The target is a transposase IS200-like domain-containing protein from an unclassified Flammeovirga. Its binding site is mostly helical, with strands and loops at the edges, and mixes greasy side chains with polar and charged ones.

Target sequence: MKNRQTLRLTEWDYRWEADYFITICTKDFKSKFGKIENGKMTLSPVGIIAELFWYQIPTFKTNISLGTYVIIPNHLHGILQVRDFSNKKETQSLISPQIKSYNKSYSTASPKEGSISAIVRSYKSAVTKHARRLGYSFEWQPKFYDHIIRDGKDFVRIENYIDNNIENWNKDRFFK

The starting design is a 65-residue, three-helix minibinder: QITEEELKELAKILIEIFKEDGWTKDDVSDWVEKVIEKYKKRGSSNSKKFLKFFKFFFKEIRKFQ

Computed backbone of the complex, before any changes:
């Protein structure tokens, strides 16, 4: 079963410093990103664009780091880690990502450009724009799914889910 | 099925985005190293097109100067 959280949390649940488990689906769950055969994902042209622009997310000059991710034929999963880099030494010591993100405002941020929703929207827009530019039709499902990772045990569980998703594709609820 | 010409265009597009976002040549090089490391860990023939993409990307990075 997919993440039980709604397609979107309330705006202030996207406070800074947190780890976000993100799921973004293609329109109608069409296998636009490629196919899995013998436990191996072969990316389509749109899948390649989606992966390259996933790696481009930190260039939005945000305090975003990438965790693990996976591109599946009709969706992707990824971890986006939001940190306040002005306190990098403090966050590197012993602090849970979730604790810091809930108690601190980003000094330069309006959340509007650096919020997880704005980042995902920019990502989805970039993939669509450049797929169309190269002659590939592509549409996203509206919105996205997110889950704020609560602690280290939850992080490891989600990380393992993502890292094994290609192998478990035939058991995935979106399997077609 | 993505062509080599499309990979070259994607490399140029990404480099222009990095420039517009104020990334230095060193910032871009660090990004490339992280991406290549992840593709090496995947260790599949699916990575060949991405390695070719990074060859084009390195060629375009040199034009920062």
């Amino acid at each position: 079963m997919k993440n039980r959280q709604t397609l979107r949390l309330t705006e202030w649940d996207y406070r800074w410093e947190a780890d976000y488990f993100i799921t973004i689906c293609t329109k109608d769950f069409k296998s636009k990103f490629g196919k899995i055969e013998n436990g191996k994902m072969t990316l389509s042209p749109v899948g390649i664009i989606a992966e390259l622009f996933w790696y481009q997310i930190p260039t939005f000059k945000t305090n975003i780091s990438l965790g693990t991710y996976v591109i599946i034929p009709n969706h992707l999963h990824g971890i986006l880690q939001v940190r306040d880099f002005s306190n990098k030494k403090e966050t590197q010591s012993l602090i849970s990502p979730q604790i810091k993100s809930y108690n601190k405002s980003y000094s330069t941020a309006s959340p509007k450009e650096g919020s997880i929703s704005a980042i995902v929207r920019s990502y989805k827009s970039a993939v669509t724009k450049h797929a169309r530019r190269l002659g590939y039709s592509f549409e996203w499902q509206p919105k996205f799914y997110d889950h704020i990772i609560r602690d280290g045990k939850d992080f490891v569980r989600i990380e393992n889910y993502i890292d094994n998703n290609i192998e478990n594709w035939n058991k995935d609820r979106f399997f077609k | 099925q993505i062509t080599e010409e499309e990979l070259k265009e994607l490399a140029k597009i990404l480099i222009e985005i990095f420039k517009e976002d104020g990334w230095t040549k060193d910032d871009v090089s660090d990004w490339v190293e992280k991406v290549i490391e992840k593709y090496k860990k995947r260790g599949s023939s699916n990575s060949k097109k991405f390695l070719k993409f990074f060859k084009f990307f390195f060629k375009e990075i040199r034009k920062f100067q």

Every structure and effect described here is computed, a plausible prediction that no experiment has checked.

The binder's first helix lies along the target's Ile49, Phe53 and Leu134, its second covers the target's Tyr55 and Glu51, and its third reaches the target's Leu43 and Leu52. Each round swaps binder residues in the parent, the best design up to that point.

## Round 1: Leu10

Q: Is isoleucine in place of Leu10 something I'd regret ordering?

A: Probably; predicted binding gets worse. Leu10 rests against the target's Ile49 and Leu134, while the isoleucine version has no reliable placement on the target. Isoleucine is equally greasy but branches closer to the backbone, so shape may matter here.

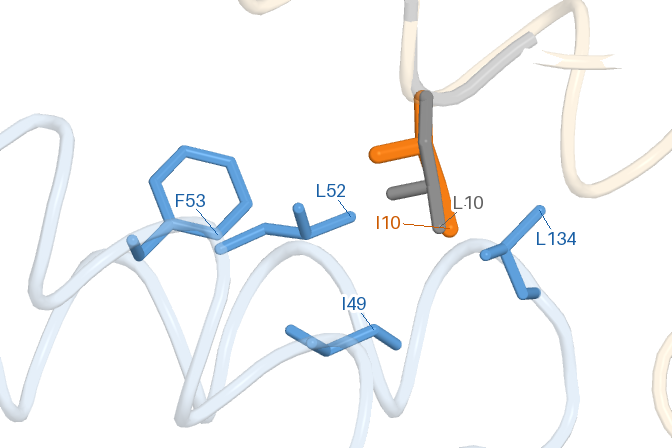
Isoleucine in place of Leu10 near the target's Ile49, Leu52, Phe53 and Leu134, with the old side chain gray, the new one orange and target residues blue. These views use one predicted model apiece and draw its polar contacts as dashes; the text goes by what most predictions agree on, which may be fewer bonds.

## Round 2: Leu14

Q: Would methionine in place of Leu14 be a gain or a loss for binding?

A: A predicted gain. Both side chains lie against the target's Phe53 and Gln56, and flexible methionine may fit them more comfortably. Elsewhere, the binder's Asn46 gains a hydrogen bond to the backbone of the target's Leu43. Met14 joins the parent.

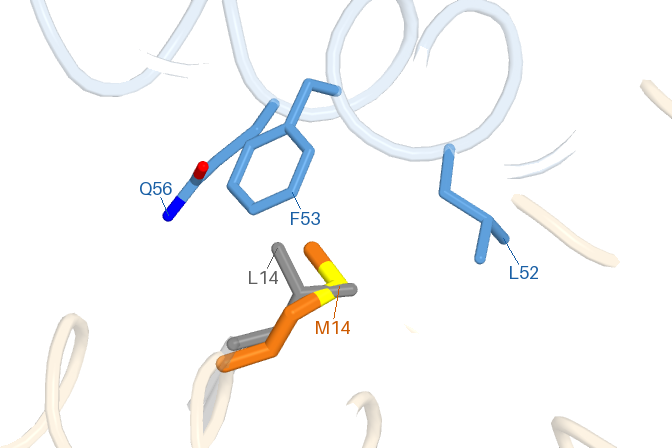
Methionine in place of Leu14, with the target's Leu52, Phe53 and Gln56.

## Round 3: Leu7 and Arg42

Q: Is it true that tyrosine in place of Leu7, with glutamate in place of Arg42, would leave binding unaffected?

A: No, binding is expected to drop. Position 7 only grazes the target's Ile48 either way. Arg42, however, forms a salt bridge with the target's Glu51, leans on its Tyr69 and hydrogen-bonds to that residue's backbone. Glutamate keeps none of this and shares Glu51's charge. That makes it the likelier culprit, though neither swap is tested alone.

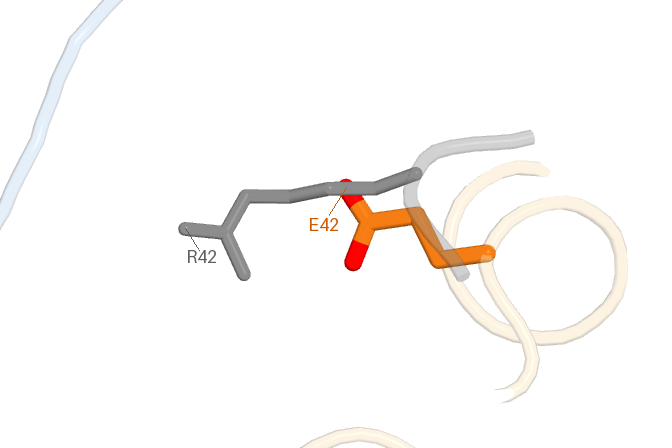
Glutamate in place of Arg42, with the old binder laid onto the new pose and no target residue near enough to draw.

## Round 4: Ser47

Q: Would I regret ordering tyrosine in place of Ser47?

A: No, it improves modelled binding. Neither residue holds a lasting contact with the target, so any benefit is probably indirect. The binder's Met14 now reaches the target's Leu52, and its Phe50 adds the target's Leu43 and Ile48, although its Leu10 leaves the target's Leu134. Tyr47 is carried forward.

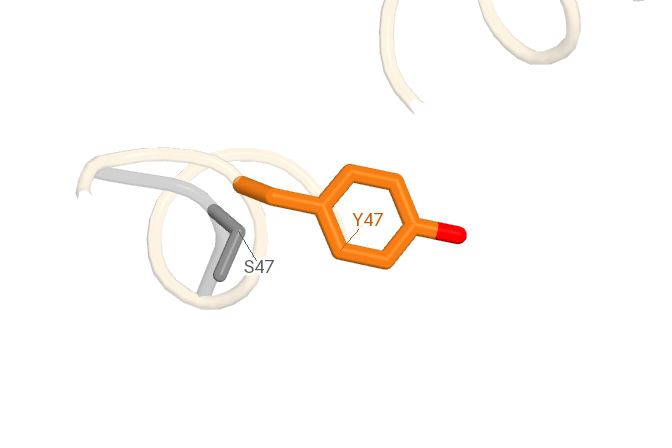
Tyrosine in place of Ser47, with no target residue close enough to show.

## Round 5: Asn46

Q: Would leucine in place of Asn46 be a gain or a loss?

A: A large predicted loss. From the loop before the third helix, Asn46 hydrogen-bonds to the backbone of the target's Met41 and touches its Leu43. With leucine, the binder's position becomes uncertain. An exposed strand backbone favors polar partners, and leucine's side chain cannot be one.

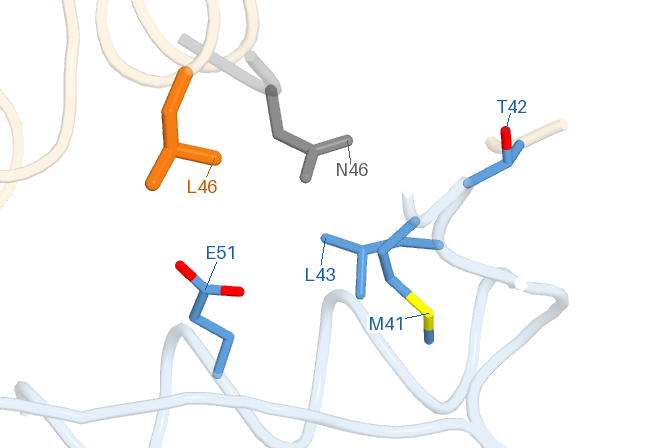
Leucine in place of Asn46, with the target's Met41, Thr42, Leu43 and Glu51.

## Round 6: Ile17

Q: Is it true that glutamine in place of Ile17 would leave binding unaffected?

A: Yes, the prediction is essentially unchanged. Ile17 sits against the target's Phe53 and His130. Glutamine keeps His130, gives up Phe53 and hydrogen-bonds to the target's Lys129, apparently an even trade. The parent keeps isoleucine.

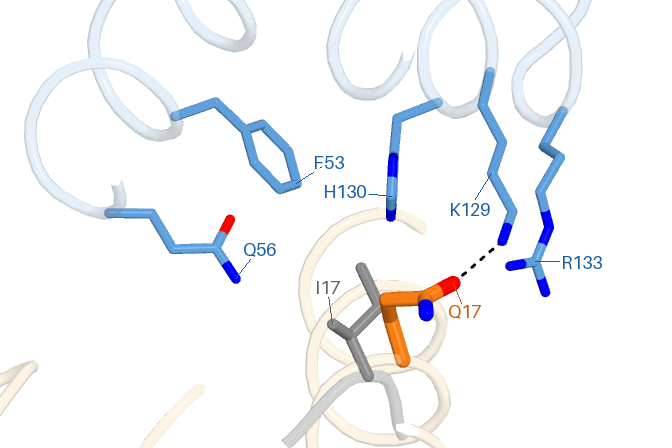
Glutamine in place of Ile17, with the target's Phe53, Gln56, Lys129, His130 and Arg133.

## Round 7: Asp21 and Asn46

Q: Are leucine in place of Asp21 and serine in place of Asn46 a pair I'd regret ordering?

A: Probably; computed binding gets worse, and the binder sits differently. Asp21 only brushes the target's Gln98, whereas leucine settles against the target's Gln56. Serine loses Asn46's hold on the target's Met41 and Leu43, perhaps because it is too short. That echoes round 5, but either swap could be responsible.

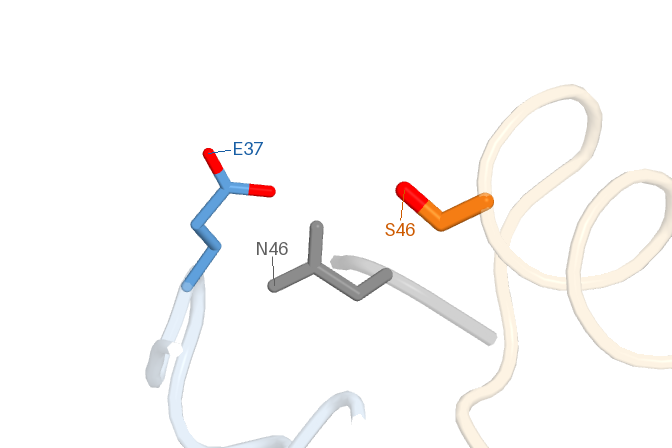
Serine in place of Asn46, with the old binder laid onto the new pose and the target's Glu37 drawn.

## Round 8: Gln1

Q: Would arginine in place of Gln1 be a gain or a loss?

A: A predicted loss. At the binder's tip, glutamine skims the target's Pro45, and arginine adds only glancing contact with the target's Thr42 and Tyr136. Elsewhere, the binder's Phe18 gains the target's Thr59, while its Arg42 loses a hydrogen bond to the target's Tyr69. These shifts offer no clear explanation.

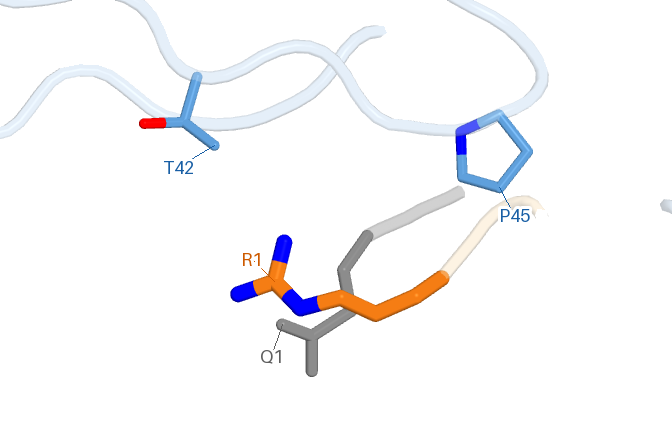
Arginine in place of Gln1, with the target's Thr42 and Pro45.

## Round 9: Phe50

Q: Is it true that lysine in place of Phe50 would leave binding unaffected?

A: No, predicted binding falls sharply. Phe50, on the third helix, nestles among the target's Leu43, Ile48, Glu51 and Leu52. Lysine trades all that packing for a salt bridge with Glu51, and the binder's Arg42 loses its own bridge to that residue. The binder's Asn46 also lets go of the target's Met41. The new charge seems to displace an existing partner while leaving a greasy patch bare.

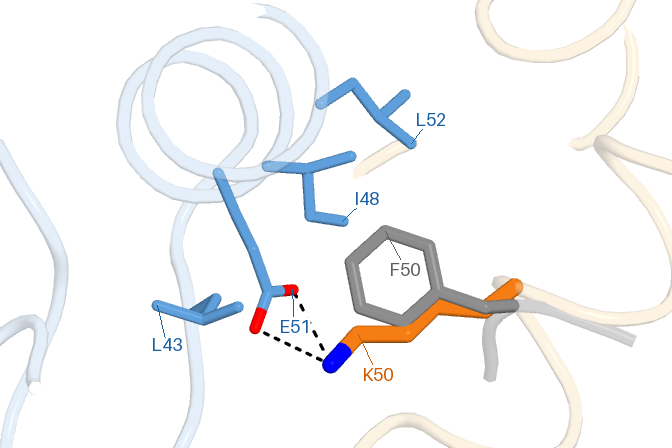
Lysine in place of Phe50, with the target's Leu43, Ile48, Glu51 and Leu52.

## Round 10: Tyr39 and Lys48

Q: Would I regret ordering phenylalanine in place of Tyr39 together with glutamate in place of Lys48?

A: No, the pair improves predicted binding. Phenylalanine keeps Tyr39's packing against the target's Glu51 and Tyr55 but drops its hydrogen bond to Glu51, so that bond looks dispensable. Binder position 48 makes no persistent target contact before or after, and the binder's Phe18 gains the target's Thr59. The credit cannot be divided, and both swaps join the parent.

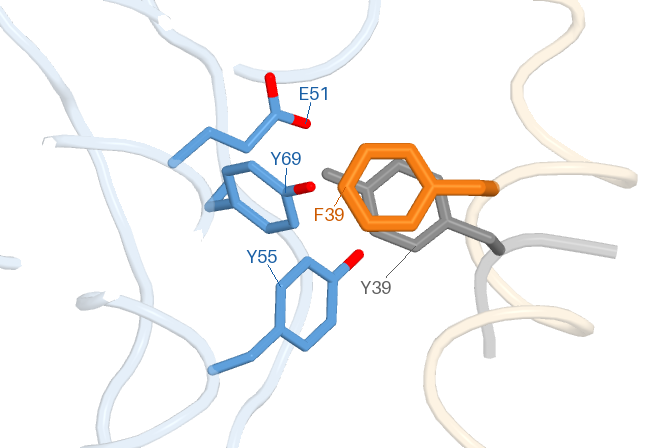
Phenylalanine in place of Tyr39, with the target's Glu51, Tyr55 and Tyr69.

## Round 11: Trp31

Q: Would phenylalanine in place of Trp31 be a gain or a loss?

A: A large loss in modelled binding. On the second helix, Trp31 lies against the target's Tyr55 and Thr59 and hydrogen-bonds to the Tyr55 backbone. Phenylalanine keeps only the packing with Tyr55. It is smaller and lacks tryptophan's ring NH, and both differences probably count.

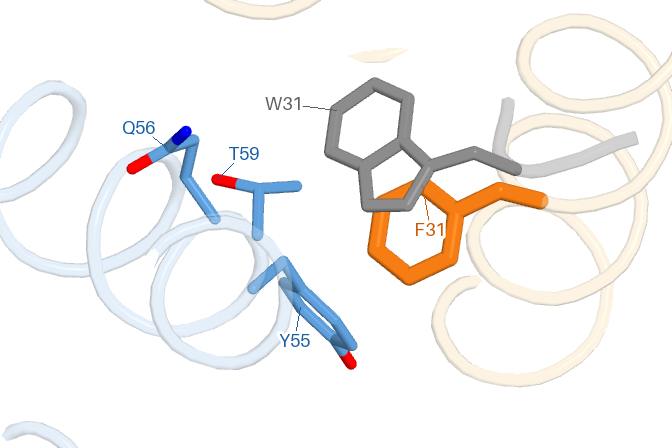
Phenylalanine in place of Trp31, with the target's Tyr55, Gln56 and Thr59.

## Round 12: Ile2 and Trp31

Q: Is it true that methionine in place of Ile2, with phenylalanine in place of Trp31, would leave binding unaffected?

A: No, binding is predicted to drop steeply. Methionine preserves Ile2's contacts with the target's Pro45 and Ile48. Phenylalanine touches the target's Tyr55 and Gln56 but again lacks the backbone hydrogen bond. Round 11 shows that this swap alone can account for a large decline.

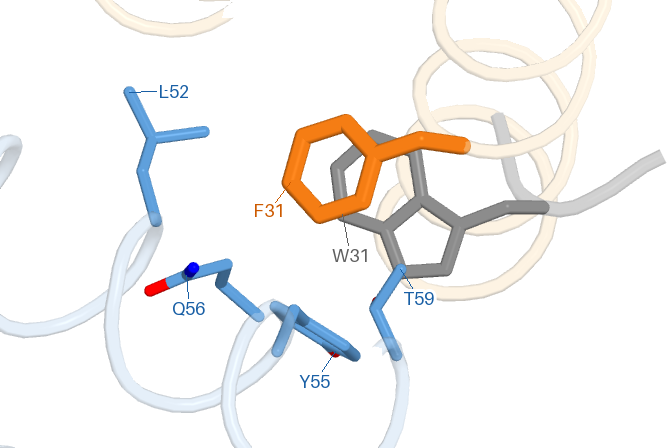
Phenylalanine in place of Trp31, with the target's Leu52, Tyr55, Gln56 and Thr59.

## Round 13: Ile2

Q: Is threonine in place of Ile2 something I'd regret ordering?

A: Probably; expected binding gets worse. Isoleucine covers the target's Pro45 and Ile48, while threonine finds no stable contact. It is likely too small and polar for this hydrophobic spot.

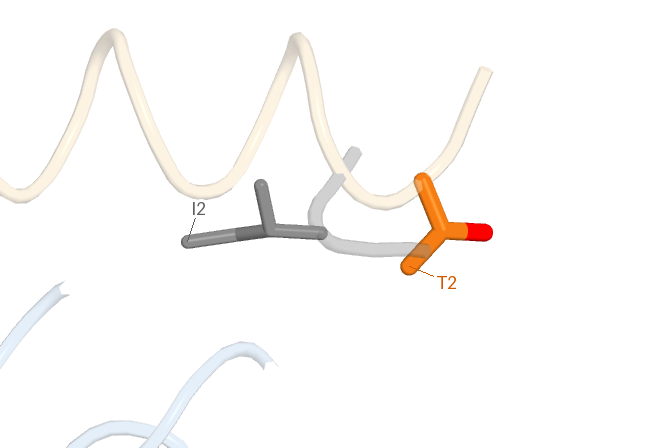
Threonine in place of Ile2, with the old binder laid onto the new pose and no target residue near enough to draw.

## Round 14: Lys40

Q: Would leucine in place of Lys40 be a gain or a loss?

A: A computed loss. Neither side chain engages the target consistently, but the neighboring binder residue, Phe39, comes away from the target's Glu51 and Tyr55. The swap may alter how the second helix sits.

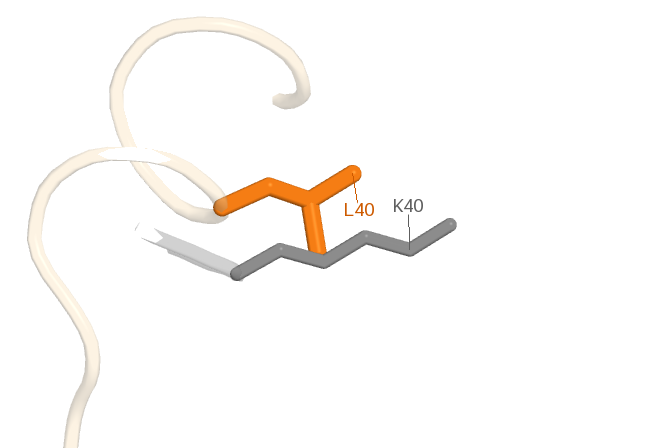
Leucine in place of Lys40, with no target residue close enough to show.

## Round 15: Phe18 and Phe50

Q: Is it true that aspartate in place of Phe18, with tryptophan in place of Phe50, would leave binding unaffected?

A: No, predicted binding drops a long way. Aspartate exchanges Phe18's packing against the target's Thr59 for a hydrogen bond to its Gln56. Tryptophan keeps the target's Glu51 and Leu52 but loses its Leu43 and Ile48, so the larger ring may fit poorly. Both swaps give up packing, and their effects cannot be separated.

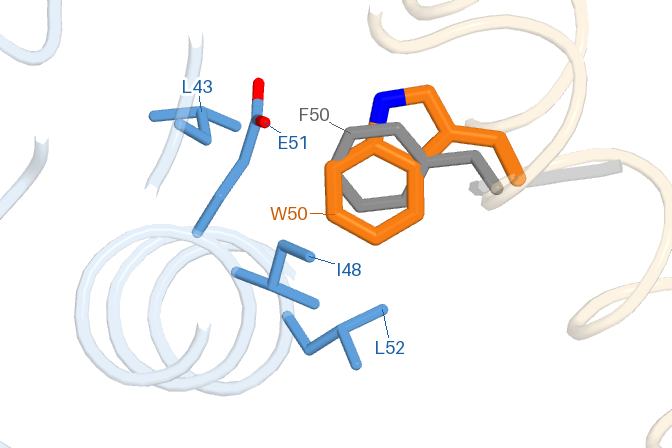
Tryptophan in place of Phe50, with the target's Leu43, Ile48, Glu51 and Leu52.

## Round 16: Phe50

Q: Would I regret ordering arginine in place of Phe50?

A: Probably; modelled binding gets much worse. Arginine lies against the target's Glu51 and forms a salt bridge with it, but abandons the target's Leu43, Ile48 and Leu52. As with lysine, the binder's Arg42 loses its bridge. Pairing with Glu51 appears a poor substitute for covering the hydrophobic patch.

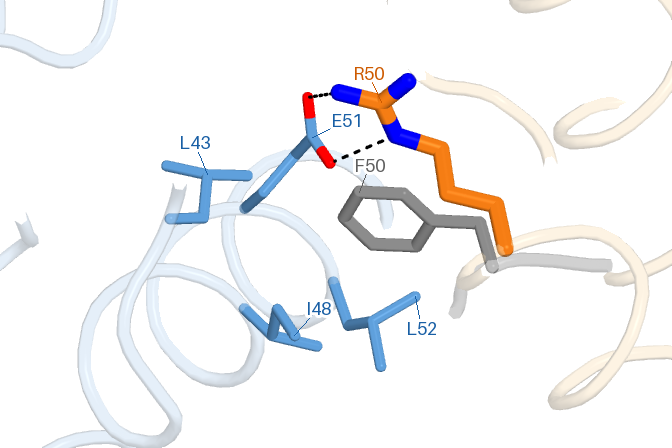
Arginine in place of Phe50, with the target's Leu43, Ile48, Glu51 and Leu52.

## Round 17: Ile2 and Lys49

Q: Would methionine in place of Ile2, with glutamate in place of Lys49, be a gain or a loss?

A: Neither; predicted binding stays about the same. Methionine again covers the target's Pro45 and Ile48. Glutamate touches Ile48 as lysine does, suggesting that this contact depends little on charge. The binder's Asn46 loses its bond to the target's Met41, with no clear net cost. The parent stays.

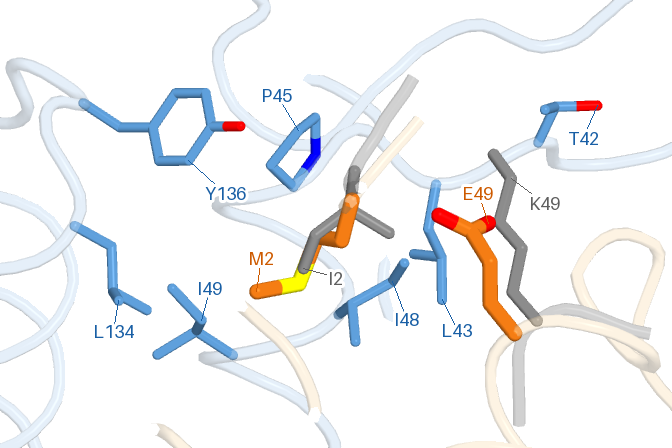
Methionine in place of Ile2 and glutamate in place of Lys49, with the target's Thr42, Leu43, Pro45, Ile48, Ile49, Leu134 and Tyr136.

## What the target wants

The best design overall comes from round 10 and carries Met14, Phe39, Tyr47 and Glu48. It is predicted to bind far better than the start, with a confidently modelled interface.

Its sequence: QITEEELKELAKIMIEIFKEDGWTKDDVSDWVEKVIEKFKKRGSSNYEKFLKFFKFFFKEIRKFQ

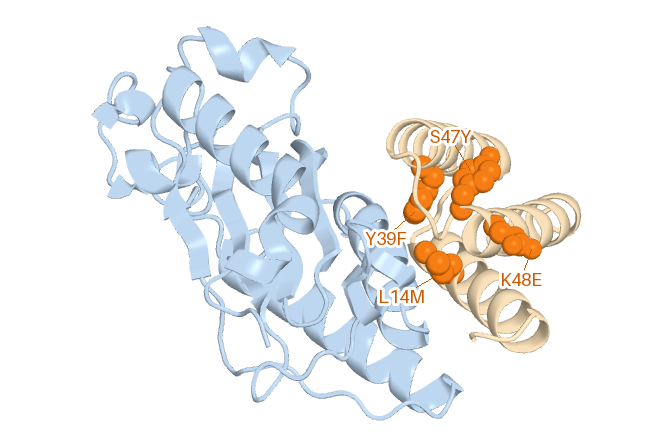
The whole final complex, with the target pale blue, the binder pale orange and side chains that differ from the start as orange spheres.

The predictions favor well-fitted hydrophobic side chains: binder Phe50 among the target's Leu43, Ile48 and Leu52, Leu10 against its Ile49, Met14 against its Leu52 and Gln56, and isoleucine or probably methionine at binder position 2 over its Pro45.

They also favor a few specific polar contacts. Binder Trp31 bonds to the backbone of the target's Tyr55, Asn46 to the backbone of its Met41 and Leu43, and Arg42 pairs with its Glu51, though Arg42 is never swapped alone. Binder position 17 tolerates glutamine, and position 39 can do without its hydroxyl.

They argue against positive charge at binder position 50, phenylalanine at 31, leucine at 46, isoleucine at 10 and threonine at 2. Positions with little or no target contact deserve care too: tyrosine at 47 helps predicted binding, while leucine at 40 and arginine at 1 hurt it.